Design review of a nanobody against a Streptomyces barstar domain protein

The target was a barstar (barnase inhibitor) domain-containing protein from Streptomyces.

Target sequence: MSDGTLAEVLGEGGWVHIELDLSGVVAKPGFMDRCARALTLPDYFGRNWDALADCLTDLSWAPPVRGRLVVITGWQEFARSVPHDWGMAQDVFAEAVDHWRGTETEFQVVLALGGSS

Starting nanobody, numbered sequentially along the chain: QVQLQESGGGLVQAGGSLRLSCAASGRTDSIYISGWFRQAPGTEREFVAAIFWSGGSTYYADSVKGRFTISIDKAKNTVYLQMNSLKPEDTAVYYCAALAFESGANPEEYWGQGTQVTVSS

Predicted complex (target, then binder):
Amino acid sequence: MSDGTLAEVLGEGGWVHIELDLSGVVAKPGFMDRCARALTLPDYFGRNWDALADCLTDLSWAPPVRGRLVVITGWQEFARSVPHDWGMAQDVFAEAVDHWRGTETEFQVVLALGGSS
Amino acid sequence: QVQLQESGGGLVQAGGSLRLSCAASGRTDSIYISGWFRQAPGTEREFVAAIFWSGGSTYYADSVKGRFTISIDKAKNTVYLQMNSLKPEDTAVYYCAALAFESGANPEEYWGQGTQVTVSS
């Protein structure tokens, strides 16, 4: 029951796993809907890049955790369909990672390379 | 698949230093966290240190804080453990581990074969 694996270290260390499933998403509105659901964004979320950046660097409405690992799956179709919006999404997530680095509430993002939804 | 190969172990006197390396190959673009564990004879494997490949956040076991430093060179796909102020209690086989997302949202955990570190008094 000890910290014999990295997965156990993260879980016992207070990290939560959040799946952002973008399967079937081909445009910005669908992306924003998936973000709102996966990250439990508040009702006042404006569904634009600035609003998403503000939400991800605030997180005050969510219960406190040591860290959040956002695993993005099924993203390749969105990236191909709207590459400029995909660039914006990556920039917003990178800003969030940077904002929380070294704090007691960390934020990490991973792009899953394979798999299907 | 990810393959991990440790190196840099050996015999060192107490108070000395060693640097362990863990070279990753295969689907290294799927790795998001790497770490080191160690196991001495007759004990359970214990966590030593971990580092995120993105952002570089680090974690250490209390027993090694201030003495060990984990780092990463992403260009070489290699994770390092700098071990300073070594004590006989640090004697163990050190294992490199990595978590990777190769299929969906469930990570796979990979391990190296281990490298022996022996600290003499």

All structures and binding effects described here were computed, and none was measured.

The first candidate, D29->Y + G55->E + A105->Y, had weaker predicted binding than the starting nanobody, which remained the reference. Position 29 kept its contact with target L113, and E55 exchanged a backbone hydrogen bond to target R101 for packing there and a bond to Q108. Y105 reached further, onto target I18 and V71. These added contacts did not explain the decline.

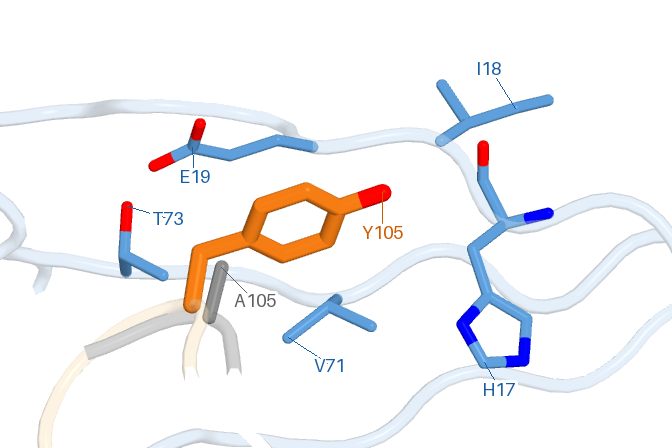
A105->Y beside target H17, I18, E19 and V71, with the old side chain gray, the new one orange and target residues blue. These views use one predicted model apiece and draw its polar contacts as dashes; the discussion ignores those that don't recur across predictions.

G35->R + F101->Y was also expected to hurt. G35 had only grazed target L6, whereas arginine bonded to the backbone of target E8. Y101 gained target T73 but left L69 and V110. The pose shifted and binder F37 lost target G4, T5 and L6, suggesting that the long arginine pushed the framework away.

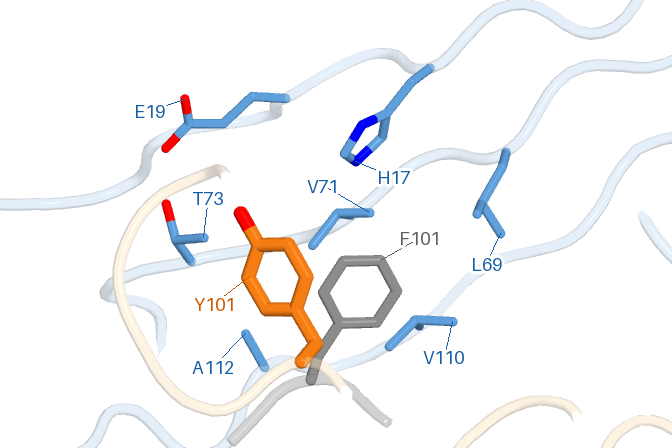
F101->Y among target L69, V71, T73, V110 and A112.

With D29->L + G35->E + A50->Q, predicted binding was much weaker, and no reliable complex emerged. Binder G35 and A50 had both lain near target L6, where larger polar side chains may have been hard to bury.

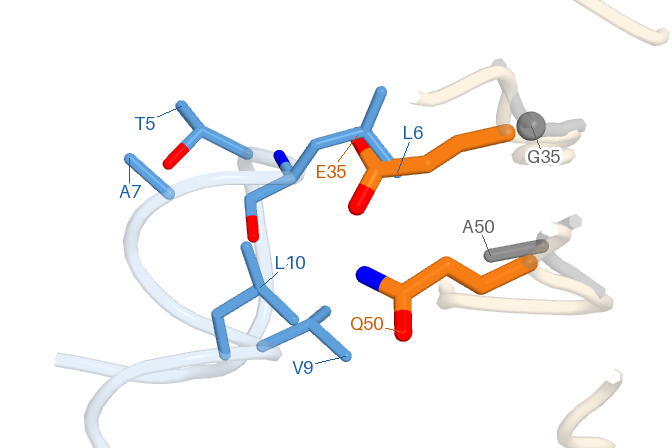
A50->Q and G35->E overlaid on the reference pose, near target L6, V9 and L10.

L99->N + A105->F improved predicted binding and became the reference. In CDR3, N99 kept target L6 but let go of A7. F105 gave up alanine's backbone hydrogen bond to target H17 and lay across H17, I18, E19 and V71, while binder S103 gained a backbone bond with target L113. Covering the target's strands with a ring plausibly helped, although neither substitution was tried alone.

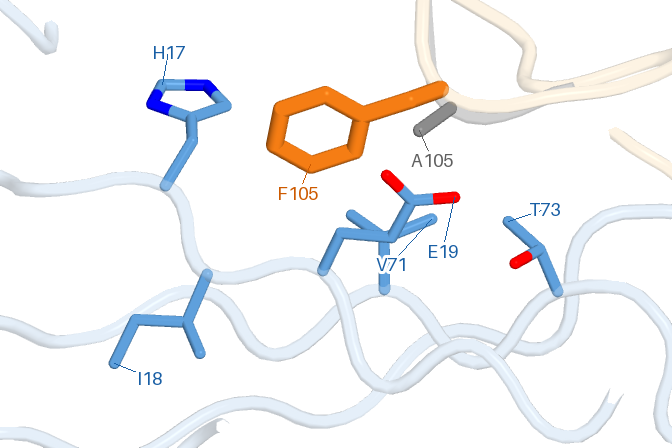
A105->F against target H17, I18, E19 and V71.

D29->F + F52->Q + E102->L + F105->R sharply reduced predicted binding and left the pose uncertain. Binder F52 had covered target L10, W15 and Q108, and F105 the patch around target I18 and V71. Polar replacements probably suited these partly hydrophobic surfaces poorly.

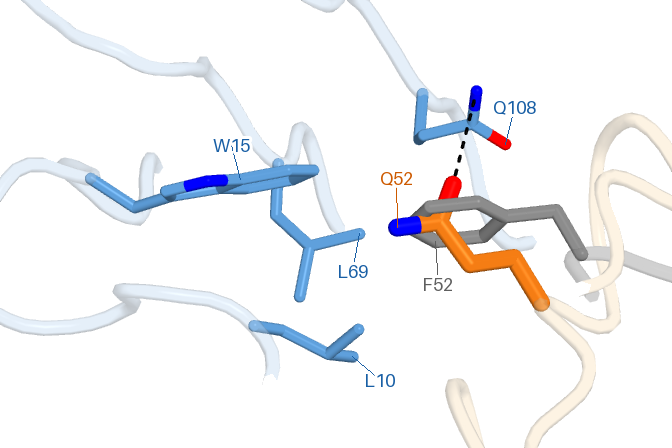
F52->Q near target L10, W15, L69 and Q108.

S34->R + S57->P + Y59->F was predicted to be helpful, and all three were carried forward. In CDR2, P57 traded serine's hydrogen bond to target E106 for packing against W15, E106 and Q108. F59 lost a bond to target R66 but rested on L10 and W15, and binder S54 gained a bond to target Q108. Position 34 stayed marginal to the interface. Proline may have steadied the loop while giving target W15 a nonpolar neighbor.

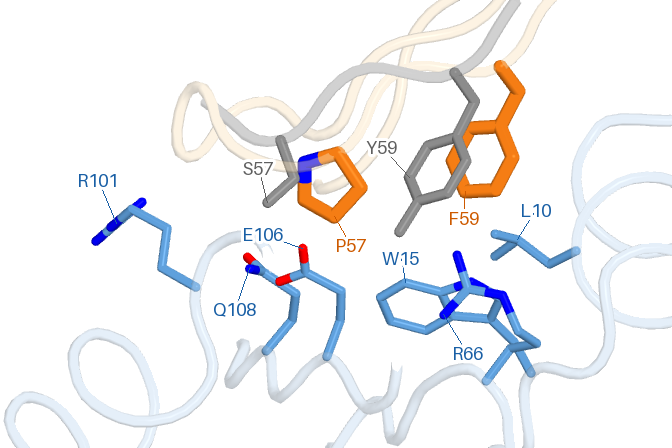
Y59->F and S57->P with target L10, W15, R66, E106 and Q108.

For Y32->R + F105->Y, predicted binding was much weaker. In CDR1, R32 kept target V110 but lost L69, whereas Y105 preserved the ring's packing and added a bond to the backbone of target H17. A charge beside hydrophobic strand residues seemed the likelier cost, though a penalty from the new hydroxyl could not be excluded.

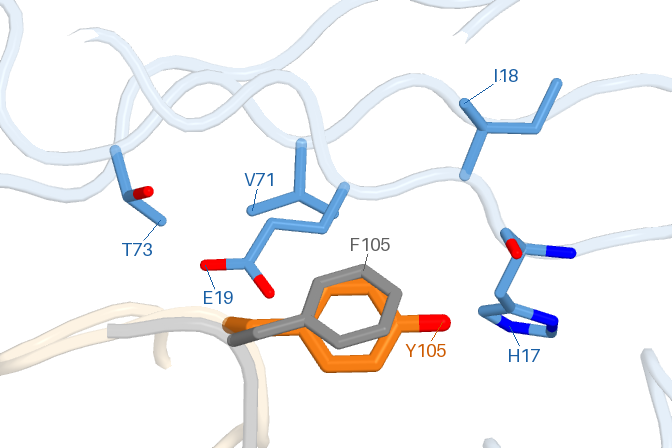
F105->Y beside target H17, I18, E19 and V71.

R27->G + G35->N + F101->N was expected to hurt badly, and the nanobody could not be placed with confidence. Binder F101 had covered target L69, V71, V110 and A112, a hydrophobic patch that a small amide would probably fill poorly. N35 may also have crowded target L6.

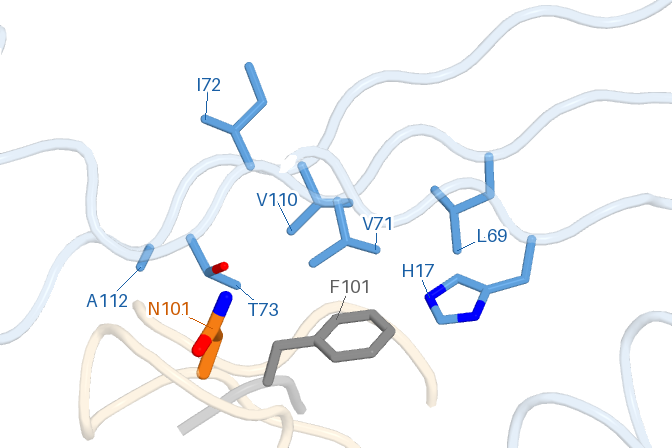
F101->N over target L69, V71, V110 and A112.

R27->K + S54->N + A97->G + E109->P greatly reduced predicted binding. In the reference, S54 had bonded to target Q108, while A97 and E109 had touched target L6 and T5, respectively. Glycine and proline could have disturbed the base of CDR3, but without a dependable pose the cause stayed open.

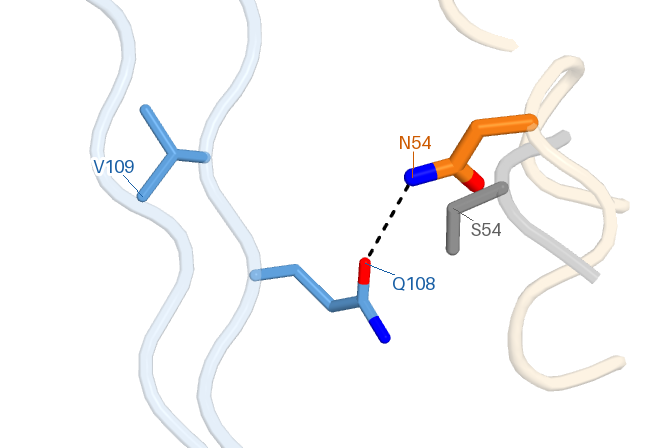
S54->N near target Q108 and V109.

F52->Y + S54->D was predicted to be very harmful, again with no trustworthy structure. Both original residues had contacted target Q108. The added hydroxyl may have fitted poorly near target L10 and W15, and aspartate would have brought a charge while losing serine's ability to donate a side-chain hydrogen bond.

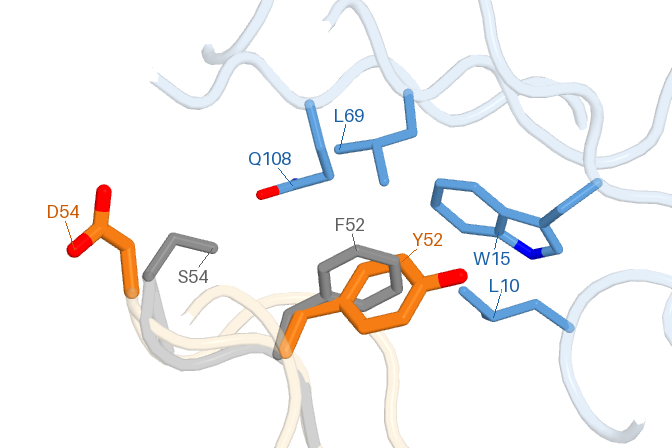
F52->Y and S54->D overlaid on the reference pose, with target L10, W15, L69 and Q108.

R34->S + G56->A + F59->Y + F101->Y gave stronger predicted binding and became the reference, returning positions 34 and 59 to their starting residues. The backbone of A56 bonded to target Q108, and Y59 bonded to target W15. Y101 left target L69 but kept V71, V110 and A112 and added a hydrogen bond to H17. Binder S103 and G104 also gained backbone bonds with target L113. No single substitution could be credited, but the result suggested that G35->R had been the liability when Y101 was first tried.

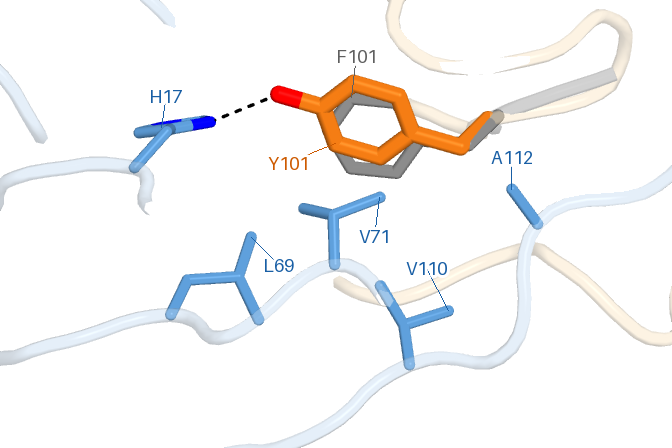
F101->Y with target H17, L69, V71, V110 and A112.

After G35->I + F52->W + Y59->M, predicted binding was far weaker. I35 and M59 reached target V9 and W52 added target L69, but position 59 lost its bond to target W15. Binder I33 and F37 came away from target L10 and L6, so the extra bulk may have unseated the target's helix.

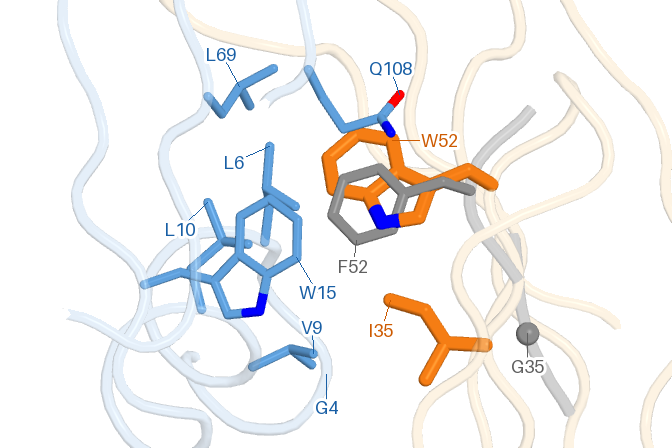
F52->W and G35->I around target L6, V9, L10, W15 and L69.

Y101->L + S103->G was expected to hurt considerably. Leucine still met target V71, V110 and A112 but had no contact with H17, and binder positions 103 and 104 lost their backbone bonds with target L113. The missing phenol ring, a more flexible loop, or both could have been responsible.

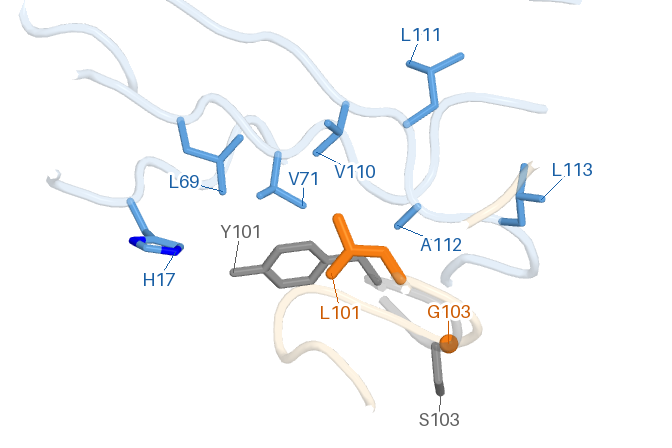
Y101->L and S103->G near target H17, V71, V110 and L113.

F52->M + A98->W + G104->W reduced predicted binding. W104 kept the backbone bond with target L113 and spread over T73, G74, G114 and G115, while W98 hardly reached the target. M52 lost target Q108, and binder Y32 lost target V110. The new packing at the edge apparently did not offset the costs elsewhere.

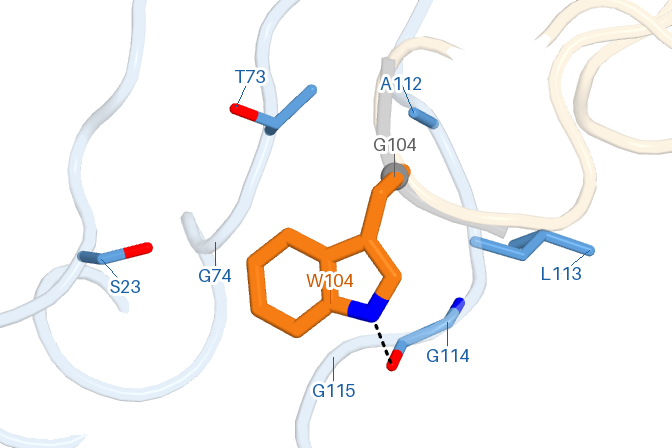
G104->W beside target T73, G74, L113, G114 and G115.

S34->D + G35->R + S54->G + E102->D was predicted to be strongly harmful and yielded no settled pose. Glycine removed the hydroxyl of binder S54, which had bonded to target Q108. The other positions had made only glancing contact, but arginine at 35 again put bulk where room was probably scarce.

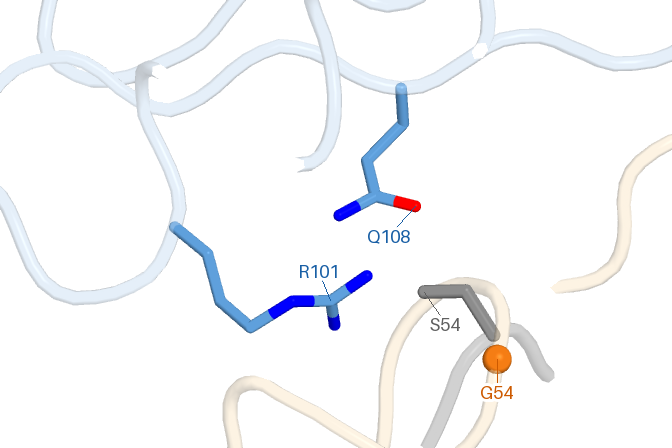
S54->G overlaid on the reference pose, near target R101 and Q108.

With R27->K + Y32->V + P57->I, predicted binding fell steeply. K27 no longer held target L113, and V32 kept target L69 and V110 but fell short of H17. I57 retained proline's contacts, yet neighboring A56 lost its backbone bond to target Q108, consistent with proline having shaped the loop.

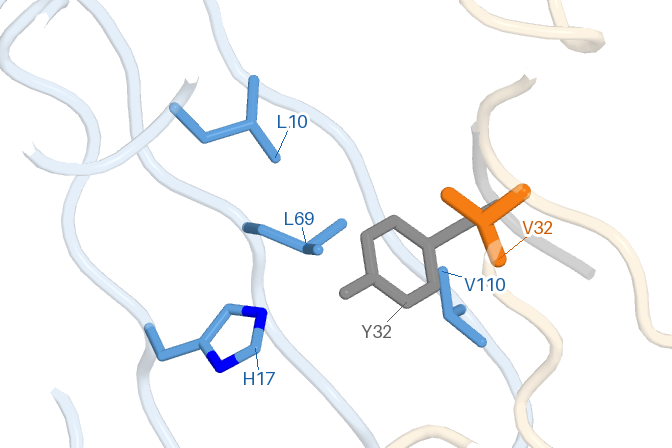
Y32->V among target L10, H17, L69 and V110.

S30->G + Y32->V + F52->Y likewise made predicted binding much weaker. G30 lost target L113, V32 retained only target L69, and Y52 lost target Q108. Binder S103 and G104 also parted from the backbone of target L113. New bonds from binder E109 to the backbone of target L6 and A7 seemingly could not compensate.

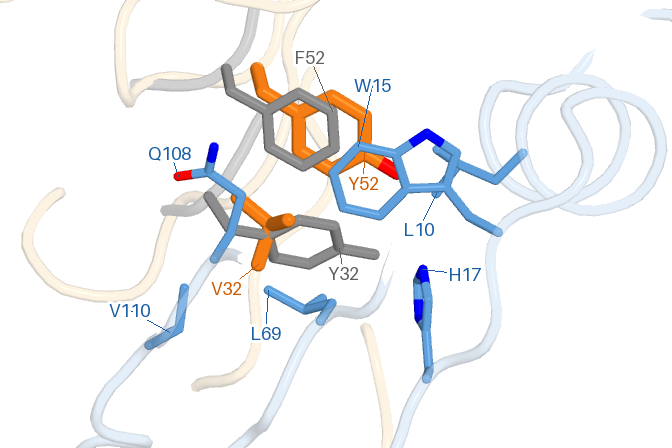
F52->Y and Y32->V with target W15, H17, L69, Q108 and V110.

Y101->W + E102->Q was expected to hurt severely. Tryptophan covered the same target residues as tyrosine but lacked the hydrogen bond to H17, and Q102 stayed peripheral. Binder Y32 also lost target H17, and binder S103 its bond with target L113. As with leucine, hydrophobic coverage at 101 did not appear to replace tyrosine's particular fit.

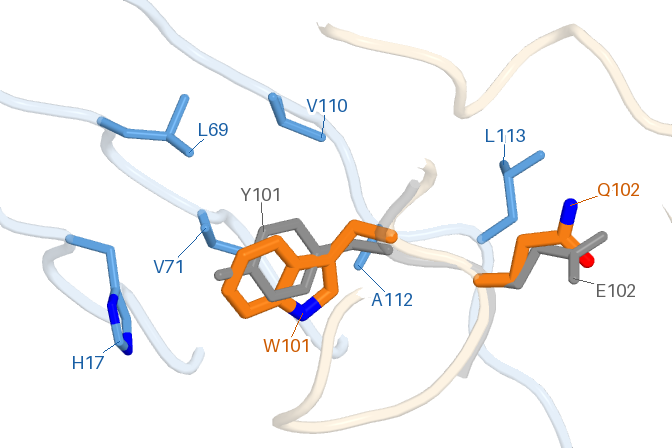
Y101->W and E102->Q near target H17, V71, V110 and L113.

D29->G + P57->Q + Y59->F + G104->V greatly reduced predicted binding. Q57 found a hydrogen bond to target R66, but binder A56 lost its bond to target Q108, and F59 swapped the bond to target W15 for packing. V104 lost the backbone bonds with target L113 and G115, perhaps because its branched side chain restricted the loop. Size alone was an unlikely cause, since W104 had kept the bond to L113.

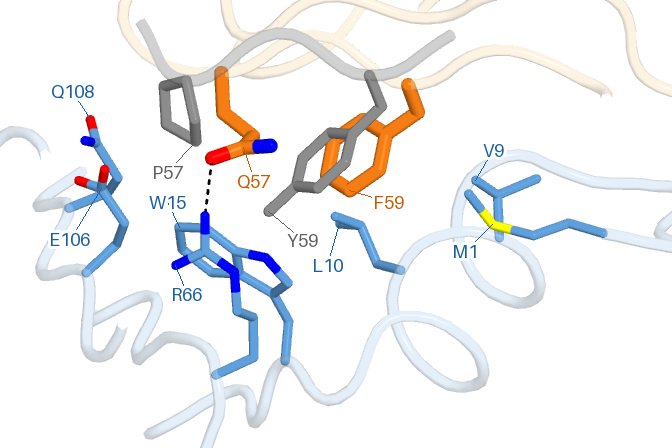
P57->Q and Y59->F beside target V9, L10, W15, R66 and Q108.

The best design overall carried G56->A + S57->P + L99->N + F101->Y + A105->F, and its predicted binding was much stronger than that of the starting nanobody, with a confidently modelled interface.

Final sequence: QVQLQESGGGLVQAGGSLRLSCAASGRTDSIYISGWFRQAPGTEREFVAAIFWSGAPTYYADSVKGRFTISIDKAKNTVYLQMNSLKPEDTAVYYCAANAYESGFNPEEYWGQGTQVTVSS

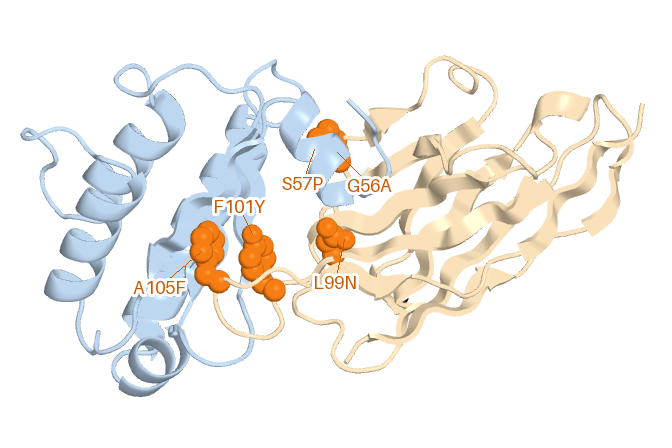
The final complex, with the target pale blue, the binder pale orange and side chains that differ from the start as orange spheres.

The predictions favored aromatic side chains across the target's strands, although substitutions always came in groups, so each preference remained an inference. Binder Y101 combined packing on target V71, V110 and A112 with a hydrogen bond to H17. Y32 covered target H17, L69 and V110, and F105 covered target H17 through E19 and V71. In CDR2, the favored arrangement was F52 against target L10 and W15, P57 and Y59 at target W15, and small S54 and A56 bonding to target Q108. The CDR3 backbone at 101, 103 and 104 paired with target L113, while binder I33, F37, R45, F47, A97, N99, E109 and W111 cradled the target's stretch from G4 to L10.

The predictions disfavored every candidate that enlarged binder G35, replaced Y32, F52 or S54, or removed the ring at 101 or 105. They favored keeping room for the target's helix and preserving the loop backbone bonds over adding bulk or charge for the sake of new contacts.